Designing a helical minibinder against Pin4

Pin4 is a peptidyl-prolyl cis-trans isomerase, an enzyme that helps flip the peptide bond preceding proline. The site considered here joins two neighboring patches: the start of a helix, where a phenylalanine sits among charged residues, and a glycine-rich turn flanked by a lysine and a tyrosine.

The target sequence is: MGKGNAKNSGGGDKKSKAKAGDAKDDSKGKMKGAQSVNVRHILCEKFSKKEEALEKIRNGAKFDEVAREYSEDKARQGGSLGWKSKGELELPFEEVAFSLEQSTTGNPKIGEAKTGYGYHIIMVEGRK

The starting design, a minibinder of 64 residues, is: LREVLRRVQEAEENAKEAFAELVEQKKSMGGRRAREAKRILEMIADTIDDLFKMEMRLLRLIAQ

Predicted complex (target, then binder):
């Protein structure tokens, strides 16, 4: 199963309520957020390995190619976890994934999370 | 225990900032200086990993 970082820092996010980013649905006061995301990640147990992967992505390498080289999970699938619904991912990972804009492996918009499994670099290829 | 957790988290962030700063400064170093900076970066990264592990264990302890 995919893993999320406890972006947690444990201490409750300073403002869980700040889910401000989710106010956009039909207005009914219900934020129209995605119910599922098609997500990829790069998982590294070591900080330095994660930083190397991140640097390659920043320099223009494709996310799935970096995942094949660096990820300690789903490397052969370019980091792909497939479609995931809320509740299926570690909370810190989930918070980041559902906050990310959709992008492509060749021009990824990424976020980072920490979980008990290590350091994650995350991108989302679809939202629904 | 939550104060201990906060201090560990702060140390982790400070170490990450130091790592990033040294990476940037290393770009202008050569030869022996660059090799020593690389060695220090590895030590900082190991420290970050240890602080992360401490954080995870503290969270588990707090949950008990």
């Amino acid at each position: 199963m995919g893993k999320g970082n406890a972006k947690n820092s444990g201490g409750g996010d300073k403002k869980s309520k700040a889910k401000a980013g989710d106010a956009k649905d039909d207005s009914k006061g219900k934020m129209k957020g995605a119910q599922s995301v098609n997500v990829r990640h790069i998982l590294c147990e070591k900080f330095s390995k994660k930083e190397e992967a991140l640097e390659k992505i920043r320099n223009g390498a494709k996310f799935d190619e970096v995942a094949r080289e660096y990820s300690e999970d789903k490397a052969r699938q370019g980091g792909s976890l497939g479609w995931k619904s809320k509740g299926e991912l570690e909370l810190p990972f989930e918070e980041v994934a559902f906050s990310l804009e959709q992008s492509t492996t060749g021009n990824p918009k990424i976020g980072e999370a920490k979980t008990g499994y290590g350091y994650h670099i995350i991108m989302v290829e679809g939202r629904k | 225990l939550r104060e201990v957790l906060r201090r560990v988290q702060e140390a982790e962030e400070n170490a990450k900032e130091a790592f990033a700063e040294l990476v940037e400064q290393k770009k202008s170093m050569g030869g022996r200086r660059a090799r020593e900076a690389k060695r220090i970066l590895e030590m900082i990264a190991d420290t970050i990993d240890d602080l992360f592990k401490m954080e995870m264990r503290l969270l588990r302890l707090i949950a008990q």

All the structures here are models, and whether a substitution strengthens, weakens or maintains binding is decided by computation, not measurement.

The binder presents two helices to the target. At the start, its K16, F19 and I48 surround target F47, while its F52 and M56 lie against the turn running from target K114 to Y119. Each step modifies the working design, meaning the best one so far, and is compared with it.

The first step makes four substitutions in the binder: E12->L, F19->Y, F52->Y and E55->Y. Both glutamates form salt bridges with target K114, F19 rests on target F47 and E51, and F52 lies against target K114, G118 and Y119. The combination is predicted to be damaging. The binder shifts, and although Y52 gains hydrogen bonds to the backbone of target T115 and G118, both salt bridges disappear. Leaving the target lysine without these acidic partners probably costs more than the new bonds return.

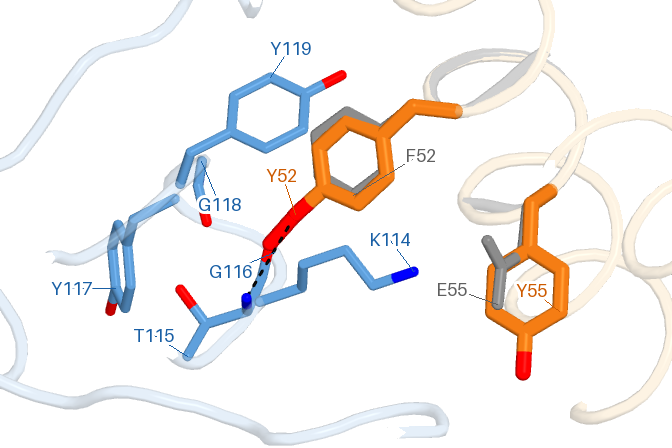
Binder substitutions F52->Y and E55->Y beside target K114 through Y119, with old side chains in gray, new ones in orange and target residues in blue. Each close-up shows one of several predicted models, with close polar atoms joined by dashes; some don't hold up in repeat predictions, and the text doesn't count them.

The next step pairs A45->D with F52->Y, both on the second helix. A45 only grazes target F47 and S48, while F52 covers the turn. This variant is predicted to bind much more weakly. It has no reliable placement on the target, so there are no contacts to explain the loss.

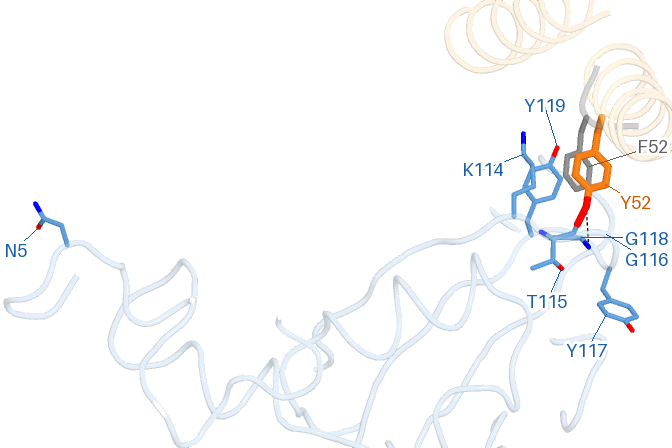
Binder substitution F52->Y with target residues K114 through Y119.

A45->D is then combined with L59->T, changing the same lightly touching alanine and a leucine that has no lasting contact with the target. The pair is expected to hurt badly. D45 hydrogen bonds to target S48 and binder D46 reaches target K46, but as the binder moves, its D49 loses hydrogen bonds to target F47 and Y119. Threonine also suits a helix less well than leucine, so part of the cost may lie in the binder's own fold.

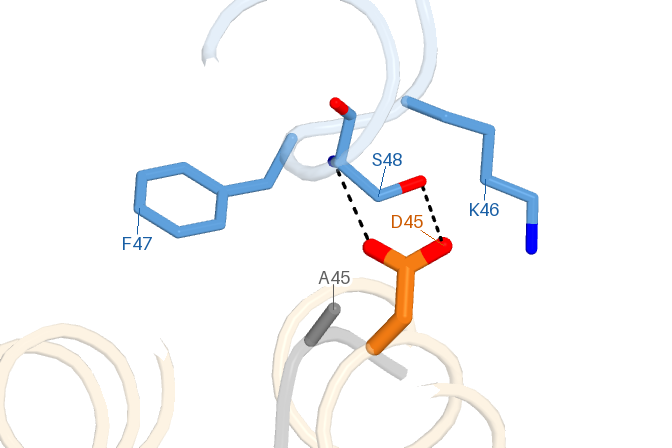
Binder substitution A45->D next to target K46, F47 and S48.

Still from the starting design, A45->D is tried with A20->V, which enlarges a first-helix alanine that makes no consistent target contact. The result is predicted to be advantageous, and both substitutions enter the working design. V20 now rests against target F47. D45 forms a salt bridge with target K46 and hydrogen bonds to target S48, including its backbone. Aspartate is well suited to the start of a helix, where backbone NH groups lack partners. The binder rearranges much as in the previous step, again losing the D49 hydrogen bonds, so the different outcome probably reflects the added valine packing, the retained L59, or both.

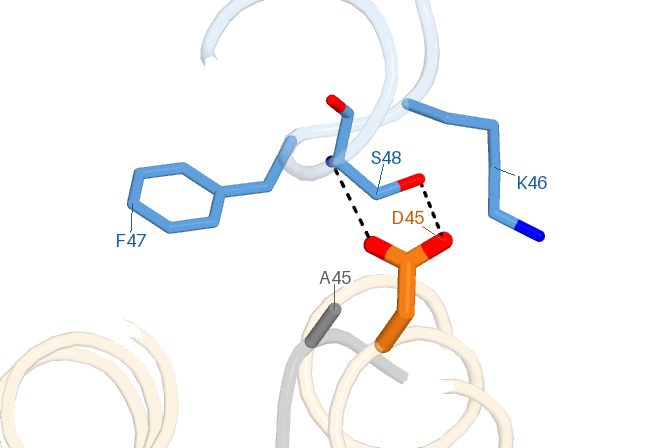
Binder substitution A45->D, here made alongside A20->V, with target K46, F47 and S48.

K16->Q is made on its own. This binder lysine lies against target F47 and Y119, close to the like charge of target K114. The variant is predicted to bind more tightly and becomes the working design. With a shift in pose, Q16 keeps the contact with target F47 and hydrogen bonds to target Y119. A neutral amide likely relieves the repulsion while giving the tyrosine a polar partner.

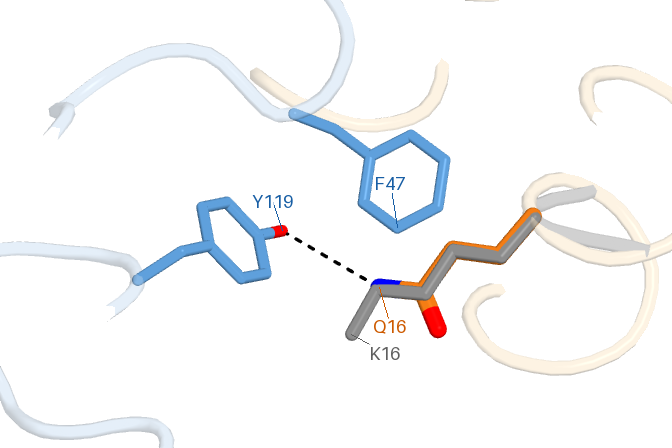
Binder substitution K16->Q beside target F47 and Y119.

The following step combines F19->Y, K27->P, D45->T and F52->P. F19 touches target F47, S48 and E51, K27 pairs with target E55, D45 holds target K46 and S48, and F52 sits on the turn. The set is predicted to be severely deleterious, and no convincing complex emerges. The prolines are the likeliest cause, since each helix receives a residue that interrupts its backbone hydrogen bonding.

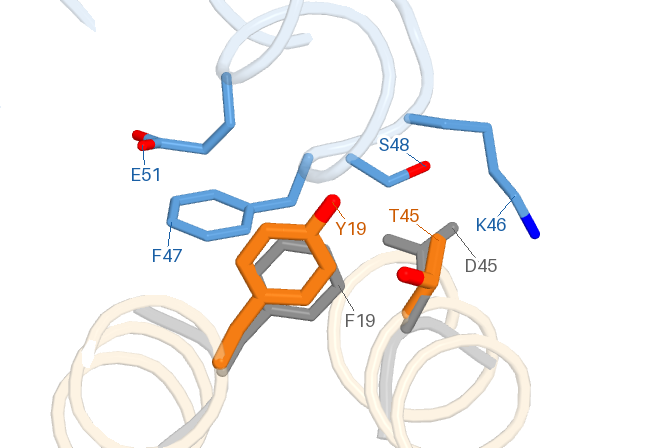
Binder substitutions F19->Y and D45->T with target K46, F47, S48 and E51.

Next come Q16->K, D45->Y, D49->E and F52->Q. Q16 bonds to target Y119 and D45 to target K46 and S48, while D49 brushes target E45 and K46, and F52 meets target K114, G116 and G118. Predicted binding falls sharply, leaving the binder's position uncertain. Restoring the lysine reverses a favorable change, and losing the aspartate and the ring at position 52 plausibly adds to the cost.

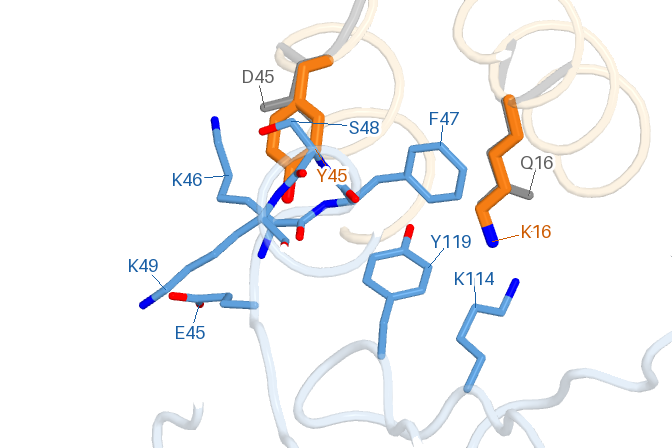
Binder substitutions D45->Y and Q16->K with target E45 through K49, K114 and Y119.

Another step brings together E12->I, Q16->Y, D45->H and M56->H. In the working design, E12 pairs with target K114 and joins Q16 in bonding to target Y119, D45 engages target K46 and S48, and M56 covers target G116. These changes are expected to hurt greatly. The model finds no dependable pose, perhaps because polar contacts are disturbed on both patches at once.

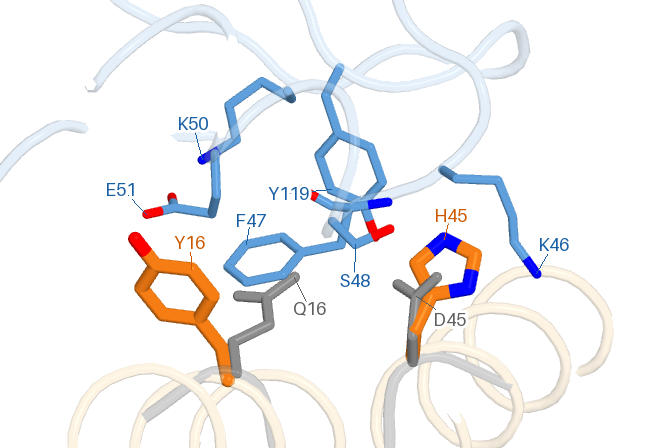
Binder substitutions Q16->Y and D45->H near target K46, F47, S48, E51 and Y119.

F52->Y and E55->D alter the binder's ring on the turn and a nearby glutamate that pairs with target K114. The change is predicted to be neutral, so the working design stays as it is. The shorter D55 keeps the salt bridge in a shifted pose, and Y52 hydrogen bonds to the backbone of target T115, G116 and G118. Those bonds may be offset by the shorter acid, or may simply repay the cost of taking a hydroxyl out of water.

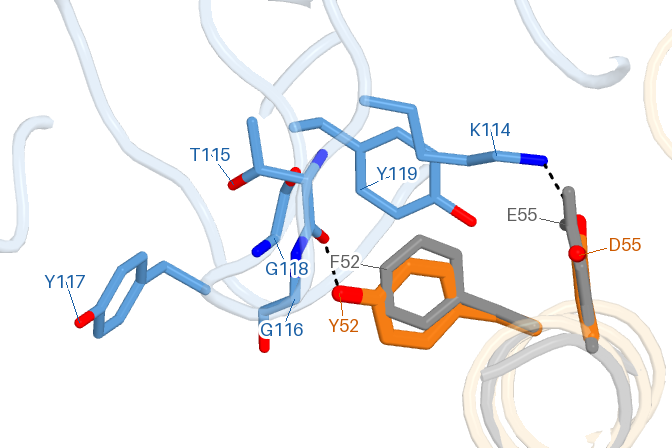
Binder substitutions F52->Y and E55->D beside target K114 through Y119.

Q16->Y and V20->H replace two first-helix residues that touch target F47, with Q16 also bonding to target Y119. This variant is predicted to bind more weakly. Y16 stays on target F47 and hydrogen bonds to target K114 and Y119, but H20 contacts target E51 instead of the ring. Binder K27 also loses its salt bridge to target E55, and F52 loses touch with target G116. The new hydrogen bonds apparently do not make up for these losses.

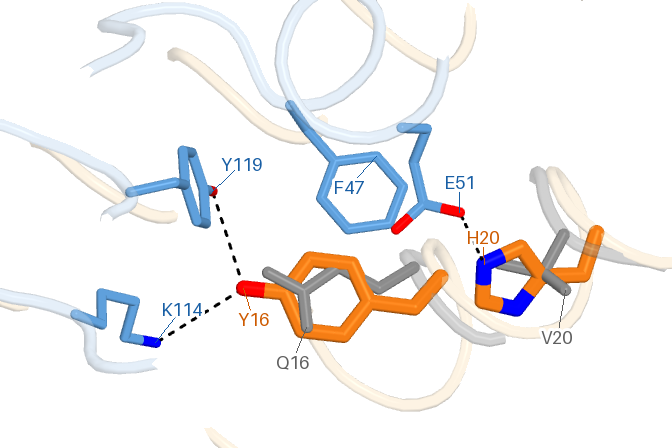
Binder substitutions Q16->Y and V20->H with target F47, E51, K114 and Y119.

I48->W changes just one residue, a second-helix isoleucine nestled against target F47. It is predicted to be highly damaging, and the binder can no longer be placed with confidence. Tryptophan is hydrophobic too, but its broad rings are probably too large for a space shared with the other binder side chains around that phenylalanine.

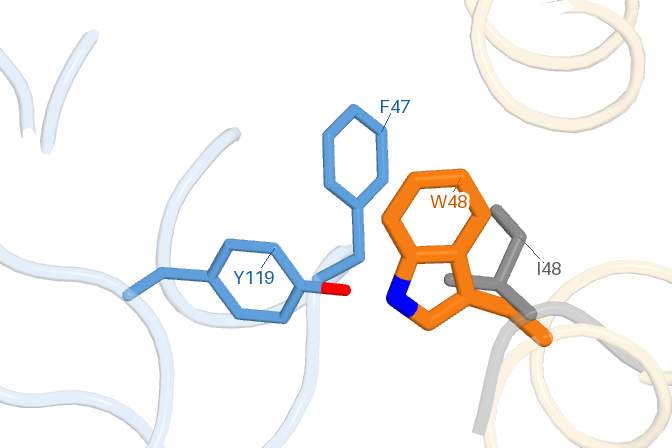
Binder substitution I48->W beside target F47 and Y119.

D45->Y and F52->Y put tyrosines in place of the aspartate at target K46 and S48 and the phenylalanine on the turn. Much weaker binding is predicted, with no trustworthy pose. Because Y52 is tolerated alongside D55 in this same design, suspicion falls on Y45, which has neither the charge nor the compact shape of aspartate.

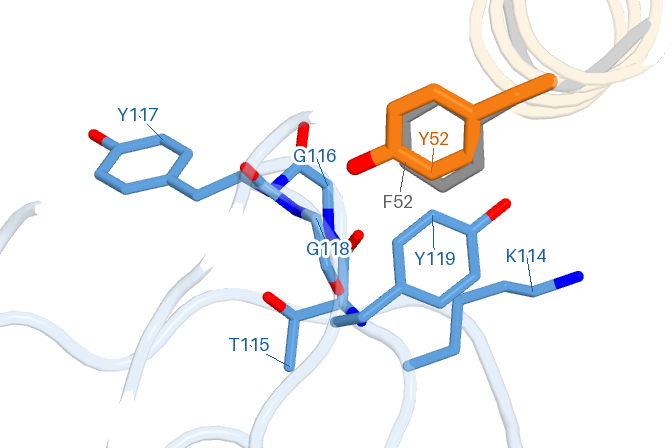
Binder substitution F52->Y, here made alongside D45->Y, with target K114 through Y119.

The next set is F19->V, D46->Q, I48->K and F52->I. F19 and I48 flank target F47, D46 pairs with target K46, and F52 lies across the turn. Together they are predicted to be strongly deleterious, and the complex is left poorly defined. A likely reason is that two broad rings shrink while a positive charge enters the hydrophobic cluster.

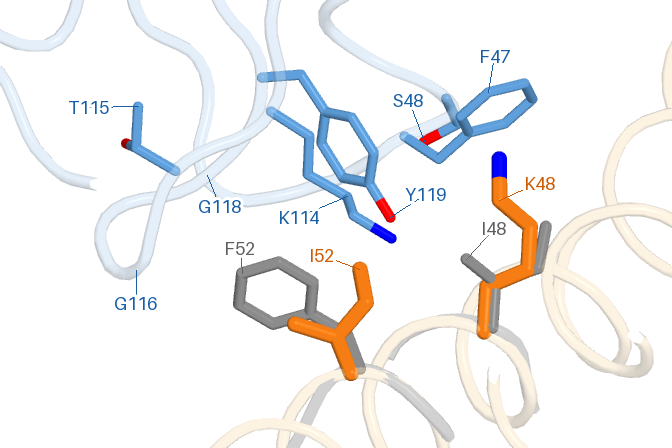
Binder substitutions F52->I and I48->K with target F47, S48, K114, G118 and Y119.

V20->S and F52->V reduce the side chains that meet target F47 and the turn, respectively. The predicted loss of binding is large. The binder shifts, with S20 only skimming target F47 and E51, and V52 hardly reaching target Y119. Both replacements seem too small to maintain the packing.

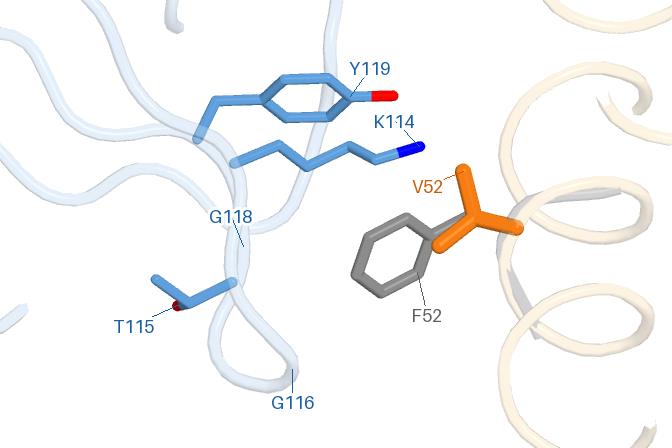
Binder substitution F52->V beside target K114, T115, G116, G118 and Y119.

F19->Y, G30->S, D49->H and F52->Y are then made together. F19 contacts target F47, S48 and E51, G30 is a loop residue with no regular target partner, D49 lightly touches target E45 and K46, and F52 covers the turn. The combination is predicted to be beneficial, and all four are carried forward. Y19 keeps the same neighbors and S30 remains uninvolved. H49 now settles against target E45 and K46, and Y52 hydrogen bonds to the backbone of target T115, G116 and G118. Glycines leave that backbone accessible, and removing an acid near target E45 may ease repulsion, but no single substitution can be given the credit.

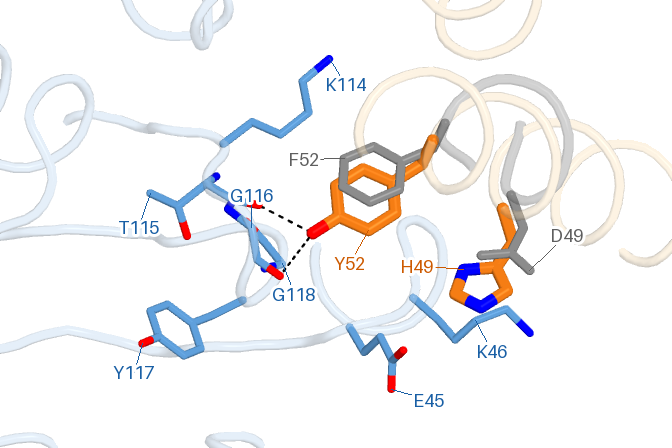
Binder substitutions F52->Y and D49->H with target E45, K46 and K114 through G118.

From this design come E10->K, K27->R, D45->N and Y52->E. E10 has no stable target contact, K27 pairs with target E55, D45 holds target K46 and S48, and Y52 bonds to the turn. The set is expected to hurt severely. R27 keeps its salt bridge and N45 still bonds to target S48, but the binder moves and both salt bridges to target K46 vanish. E52 pairs with target K15 and K114 and bonds to target Y119. These new contacts appear unable to replace the ring on the turn and the hold on target K46.

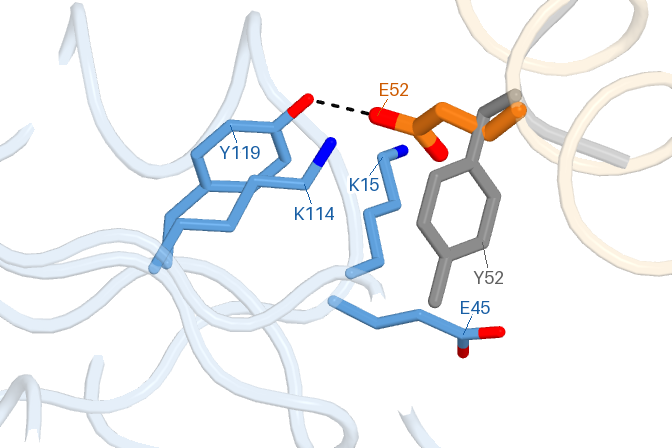
Binder substitution Y52->E with target K15, E45, K114 and Y119.

Another step makes Y19->F, D45->N, Y52->N and M56->L. Y19 rests on target F47, S48 and E51, D45 engages target K46 and S48, Y52 bonds to the turn, and M56 touches target G116. This variant is predicted to bind far more weakly. F19 preserves its contacts and N45 keeps target S48, but the pose shifts and target K46 again loses both salt bridges. N52 bonds to target K114 and Y119 in place of the turn's backbone, and L56 falls out of contact. Weakening both patches together probably explains the result.

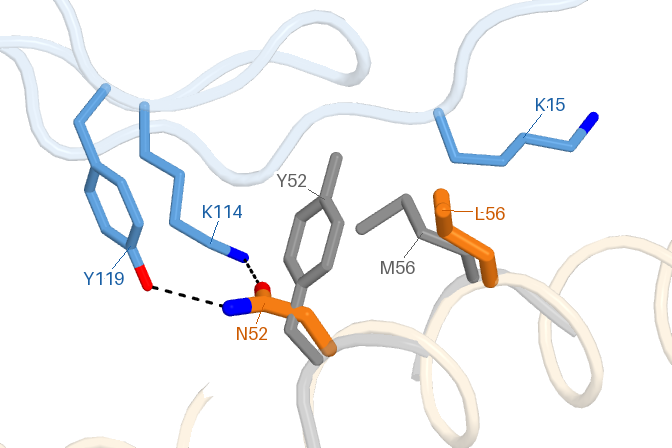
Binder substitutions Y52->N and M56->L with target K15, K114 and Y119.

The best design overall carries K16->Q, F19->Y, A20->V, G30->S, A45->D, D49->H and F52->Y. It is predicted to bind far more tightly than the starting design, and its interface is modelled with confidence.

Its sequence is: LREVLRRVQEAEENAQEAYVELVEQKKSMSGRRAREAKRILEMIDDTIHDLYKMEMRLLRLIAQ

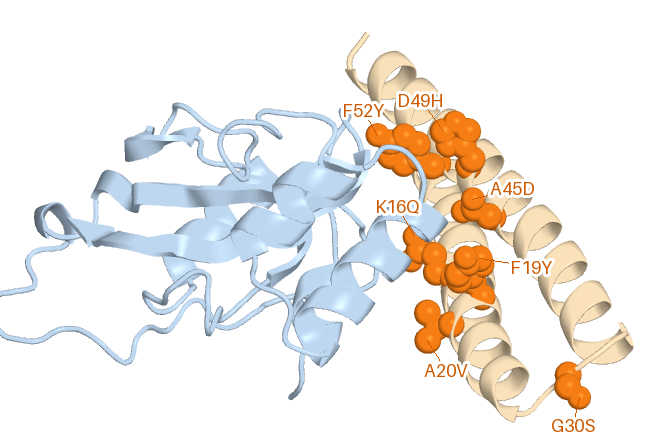
The whole final complex, with the target in pale blue, the binder in pale orange and side chains that differ from the start as orange spheres.

The predictions favor a binder that surrounds target F47 with closely fitted side chains: an aromatic ring at position 19, valine at 20 and isoleucine at 48. Neutral glutamine is preferred to lysine at 16, where it also bonds to target Y119. At the start of the target helix, the favored arrangement has aspartates at binder positions 45 and 46 pairing with target K46, the first also bonding to target S48, and histidine at 49 alongside. The aspartate at 45 depends on context, but once it is established, every variant replacing it fares much worse, though always with other substitutions present.

At the turn, the predictions favor an aromatic residue at binder position 52, where tyrosine can also reach the backbone, supported by methionine at 56 and by acids at 12 and 55 for target K114. They argue against tryptophan at 48 and, less directly, against prolines in the helices, small or nonaromatic replacements at 52, polar replacements at 20, and removing the acids that meet target K46 and K114.